# Shaping a minibinder for a bacterial isomerase

How can a small helical protein cover a patch that is both greasy and charged? The site on bacterial 2-hydroxychromene-2-carboxylate isomerase mixes nonpolar side chains, which favor burial, with glutamates and an arginine, which need water or polar partners.

Target sequence: MQESIDFYFDMMSPFSYLAHTQLPDLARKYGLTVKYLPMSIPVAKIAAGNYGPSNREVPAKIKVMLQDIKRWAAHYDVPFTFPKNLEIEPWNIGVLYANDKDQAEAYVNAAYAKIWADGCDPTDMAELSQVADQLGWNADEFIAYVQSNEGQTRFRKACVEAHKEGVFGAPIMMLDDQAWWGNDRFMFMEEYLKDRKN

Starting binder, 79 residues: SESEEELEKELKEVIKLAKKEGNKEAARLAKRFLMALDNLPEEKIKKILKGIKEIKERNPDDPDKFLKEVIDFLKSMVN

Every structure and outcome here comes from a computer prediction, not an experiment.

The binder initially meets the target mostly through helix 2, which faces nonpolar target residues such as V43, I46, F155 and V160, and the charged E87, E89 and R156. All mutations are in the binder. Each design is built on and compared with the reference, the best design so far, beginning with the starting binder.

## Design 1

Q: What do E8Q in helix 1 and L37F in helix 2 do?

A: Predicted affinity is far lower. Neutral Q8 gives up E8's salt bridge to target R156, and F37 lacks even the marginal contact L37 makes there. Binder L34 also loses its backbone hydrogen bond and packing with R156. Releasing this arginine probably hurts, though the two mutations cannot be separated.

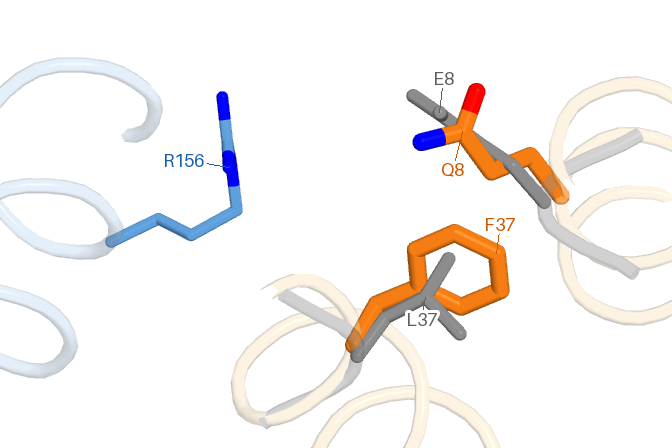
E8Q and L37F near target R156, with old side chains gray, new ones orange and target residues blue. In every panel, a dashed line is a polar contact in that particular model; a bond that most other predictions lack is treated as absent in the text.

## Design 2

Q: How does the binder fare with R32D and M35L, both in helix 2?

A: It ranks worse. D32 keeps R32's contact with target V43 but not with P42, while L35 meets the same target residues as methionine: V43, F155 and R156. Binder K31 gains a hydrogen bond to target Q152, but binder L34 and A36 let go of target R156 and A47, respectively. Branched leucine may seat the helix differently, but this pair alone cannot show that.

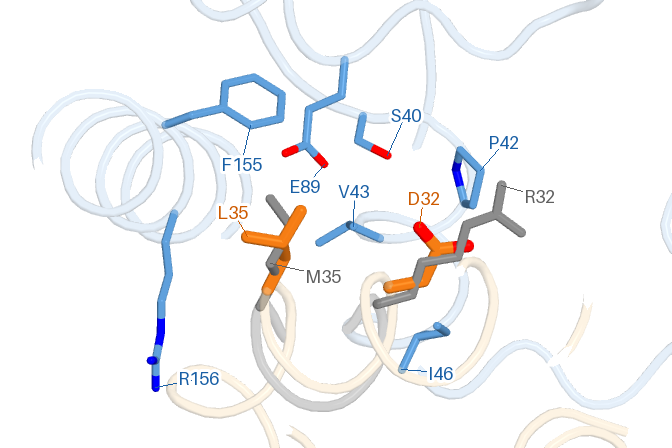
R32D and M35L beside target P42, V43, F155 and R156.

## Design 3

Q: What follows from E8A in helix 1 with F33M in helix 2?

A: The predicted loss is large. The model cannot place the binder reliably, so its new contacts are unknown. Alanine cannot form E8's salt bridge to target R156, and methionine replaces the ring lying against target I46. Either could matter.

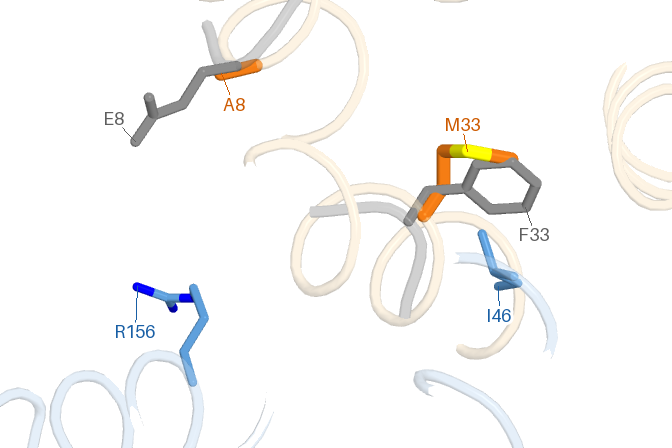
E8A and F33M with target R156 and I46.

## Design 4

Q: What does F33L do alone in helix 2?

A: Computed binding goes down sharply. The smaller leucine only grazes target I46, and binder L40 loses its contact there too. Binder N39 shifts from target V160 to A47. The phenylalanine ring seems to supply a breadth of nonpolar surface that leucine cannot.

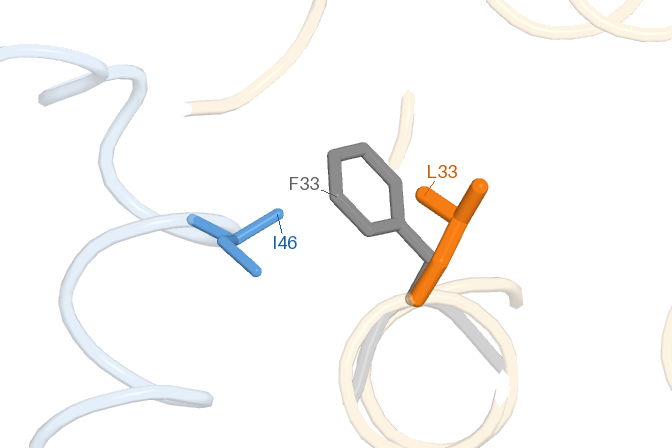
F33L next to target I46.

## Design 5

Q: What is the effect of V78I in helix 4?

A: Predicted affinity is about the same, and the reference stays. Both side chains rest against target I46, so the extra carbon appears to be tolerated without adding much.

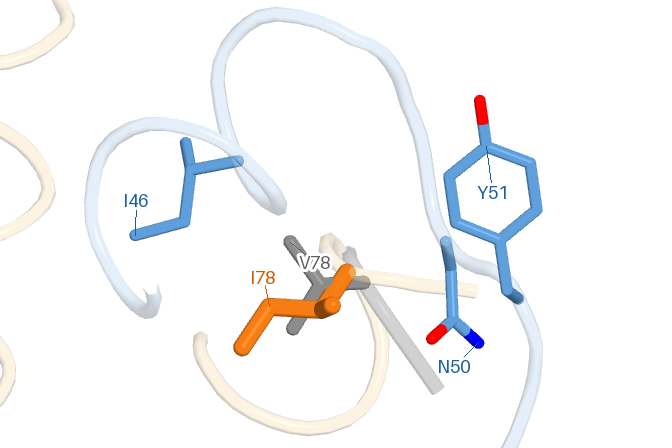
V78I near target I46, N50 and Y51.

## Design 6

Q: What happens with M35W and N39Y in helix 2?

A: By the model, this design is much less likely to bind, and no dependable arrangement of the complex emerges. In the reference, M35 fits against target V43, F155 and R156, and N39 against target V160 and H163. One or both aromatic replacements may be too bulky for these spaces.

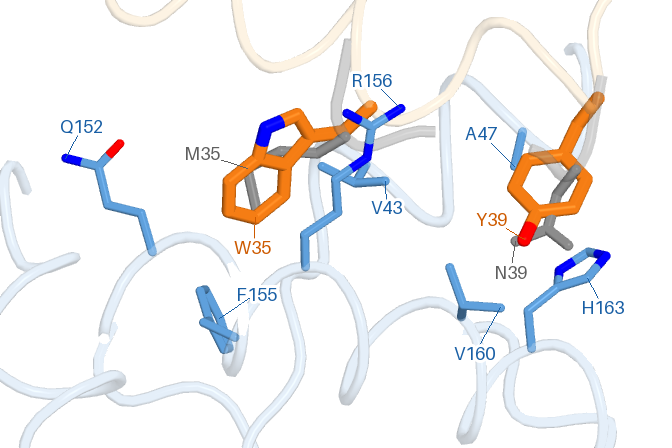
M35W and N39Y among target V43, F155, R156, V160 and H163.

## Design 7

Q: How does K31M in helix 2 compare?

A: It ranks far worse. Lysine forms a salt bridge with target E89, whereas methionine merely brushes target Q152. The two are similar in length, so the missing positive charge is the likely cause.

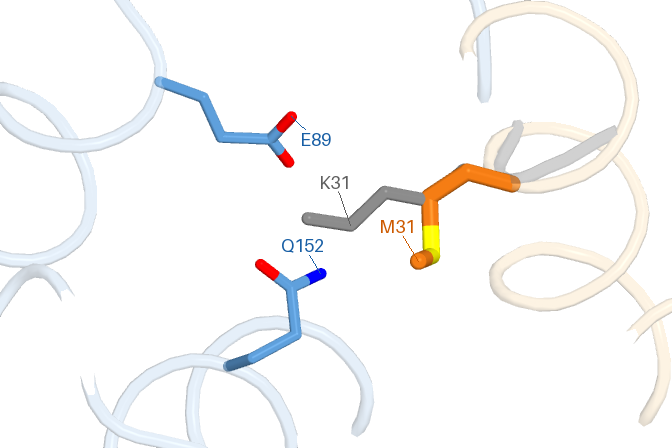
K31M beside target E89 and Q152.

## Design 8

Q: What comes of M35Q and N39L in helix 2?

A: The result is a predicted loss. Q35 keeps target V43 and hydrogen-bonds to E89, but abandons F155 and R156. L39 adds target A47 to the V160 and H163 contacts, and binder V78 reaches target Y51. However, binder R32 loses target V43, and binder L34 loses its hold on target R156. The new contacts may not repay the lost packing, though neither mutation is tested alone.

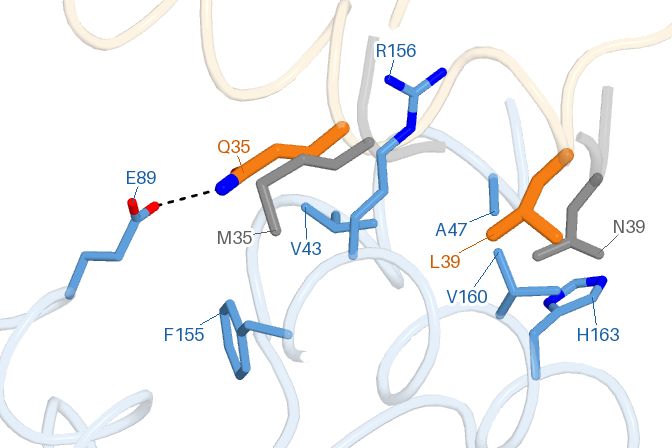
M35Q and N39L with target V43, A47, E89, F155, R156, V160 and H163.

## Design 9

Q: What does R32D do alone in helix 2?

A: Computed binding goes up, and this design becomes the reference. Aspartate still touches target V43 but no longer reaches P42, so the contacts do not explain the gain. A shorter or negative side chain may suit this spot. The result also points to M35L as the liability in design 2.

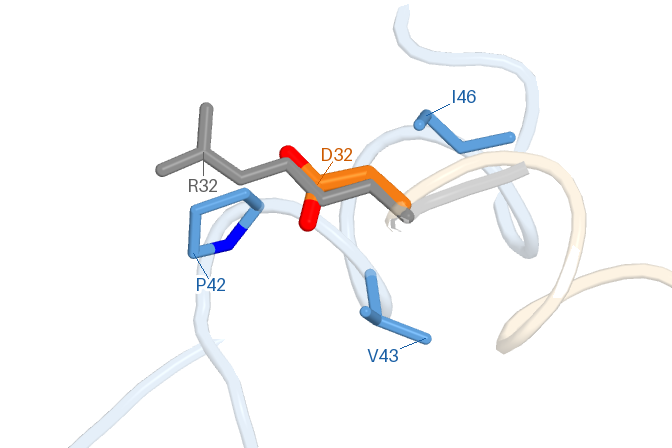
R32D near target P42, V43 and I46.

## Design 10

Q: With D32 carried forward, what do E2I in helix 1 and I55L in helix 3 change?

A: The ranking is essentially unchanged, and neither mutation is kept. Neither position makes lasting contact with the target before or after, which fits the lack of effect.

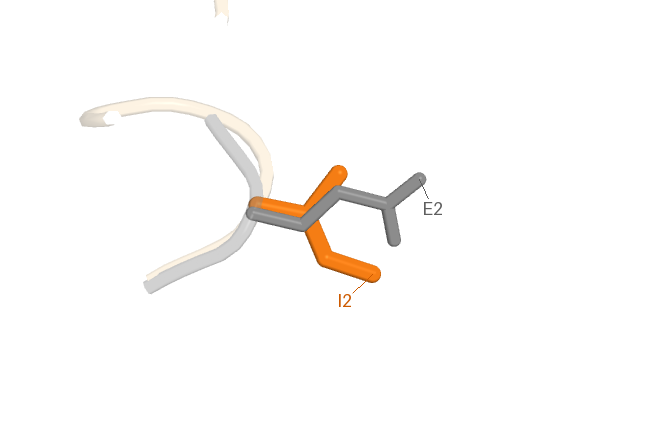
E2I, with no target residue near enough to draw.

## Design 11

Q: What about E8K in helix 1 with M35V in helix 2?

A: Predicted affinity is much lower. Reversing the charge at position 8 removes its salt bridge to target R156, and binder D38 loses its bridge to that arginine too. Short V35 touches target V43 and R156 but misses F155. Both mutations plausibly contribute.

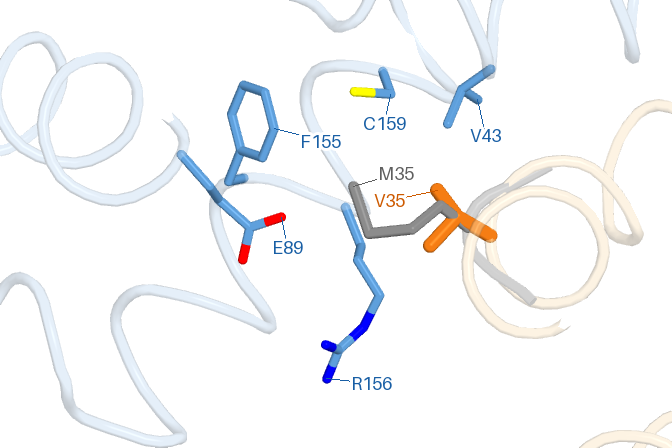
M35V among target V43, E89, F155, R156 and C159.

## Design 12

Q: How do D32Q in helix 2 and L40T in the following loop fare?

A: Together they bring a large predicted loss. Q32 touches target P42 as well as V43, as the original arginine does, while small, polar T40 gives up leucine's contact with target I46. Uncovering I46 may be costly, but so may removing the favorable aspartate.

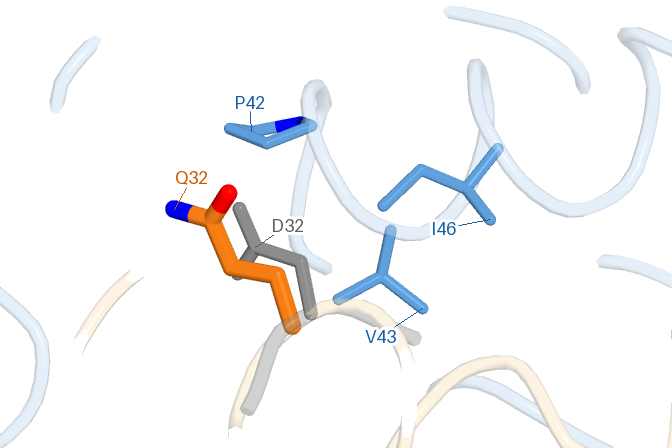
D32Q beside target P42, V43 and I46.

## Design 13

Q: What do K44F in helix 3 and M77F in helix 4 do?

A: The design ranks much worse. Neither original residue holds onto the target. F44 now meets target Y51, while F77 stays unengaged. These contacts do not account for the drop, though the rings might disturb the binder's own fold.

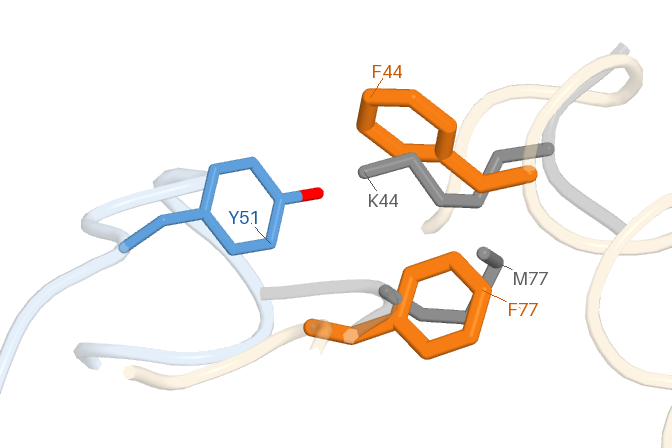
K44F and M77F with target Y51.

## Design 14

Q: What results from L34K in helix 2 with V78I in helix 4?

A: Computed binding goes down. K34 keeps the backbone hydrogen bond to target R156 but replaces leucine's packing with a nearby positive charge. I78 extends its contacts from target I46 to G49 and Y51. Since V78I alone makes little difference in design 5, repulsion between lysine and arginine is the likelier cause.

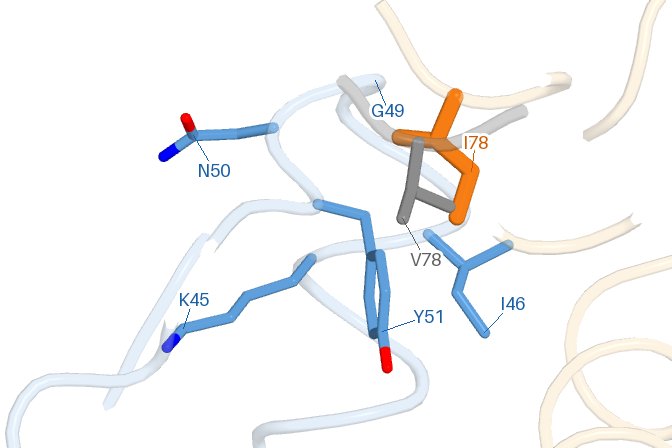
V78I near target I46, G49 and Y51.

## Design 15

Q: How do D38P and N39S, late in helix 2, compare?

A: Predicted affinity is higher, and this design becomes the reference. P38 trades aspartate's salt bridge to target R156 for packing against it, and keeps V160. S39 retains target H163 but drops V160, and binder D32 leaves target V43. Proline's compact ring may suit the arginine's nonpolar stem, but the credit cannot be divided between the mutations.

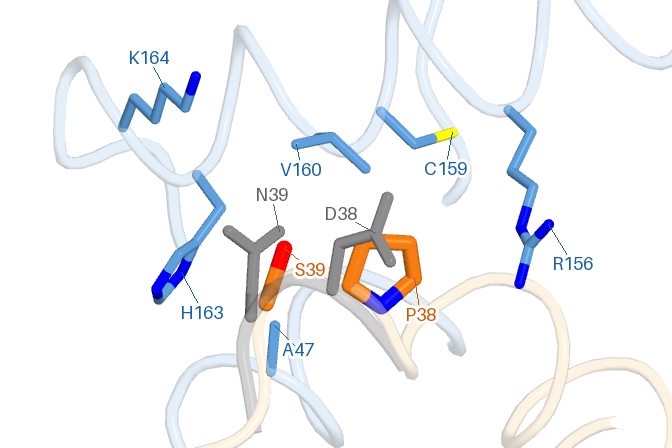
D38P and N39S near target R156, V160 and H163.

## The resulting binder

Design 15 is the best overall, carrying R32D, D38P and N39S. It ranks far better than the start, and its interface is predicted with confidence. Binder L29 and V78 now also contact target Y51, with V78 forming a backbone-to-backbone hydrogen bond.

Final sequence: SESEEELEKELKEVIKLAKKEGNKEAARLAKDFLMALPSLPEEKIKKILKGIKEIKERNPDDPDKFLKEVIDFLKSMVN

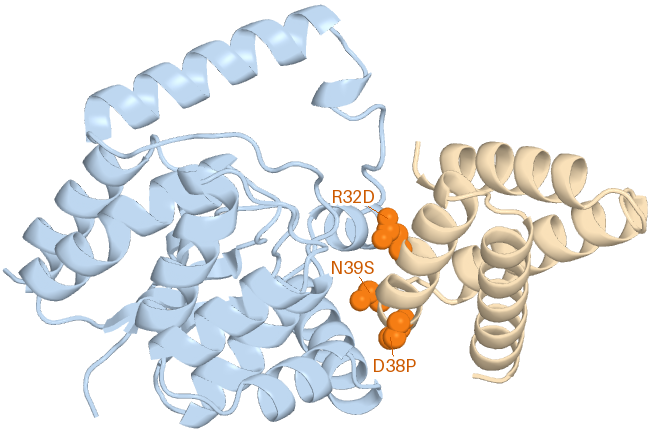
The final complex, with the target pale blue, the binder pale orange and side chains that differ from the start as orange spheres.

## What this target wants

The predictions favor a nonpolar center bordered by matched charges. Target I46 is covered by binder F33, A36, L40 and V78, with the clearest evidence for an aromatic ring at 33; valine or isoleucine serves at 78. Slender, flexible methionine at binder position 35 spans target V43, F155 and R156, and every design replacing it ranks worse, although each carries a second mutation.

Binder position 31 needs a positive side chain for target E89, while binder R28, never varied, pairs with target E87. Target R156 is held by the binder's acidic E8, the backbone of L34 and the ring of P38. The model also prefers aspartate to arginine at binder position 32, and the compact P38 and S39 pair beside target V160 and H163.

The predictions argue against removing the charge at binder positions 8 or 31, placing lysine near target R156, thinning the cover over target I46, and adding bulky aromatic pairs at binder positions 35 and 39 or 44 and 77.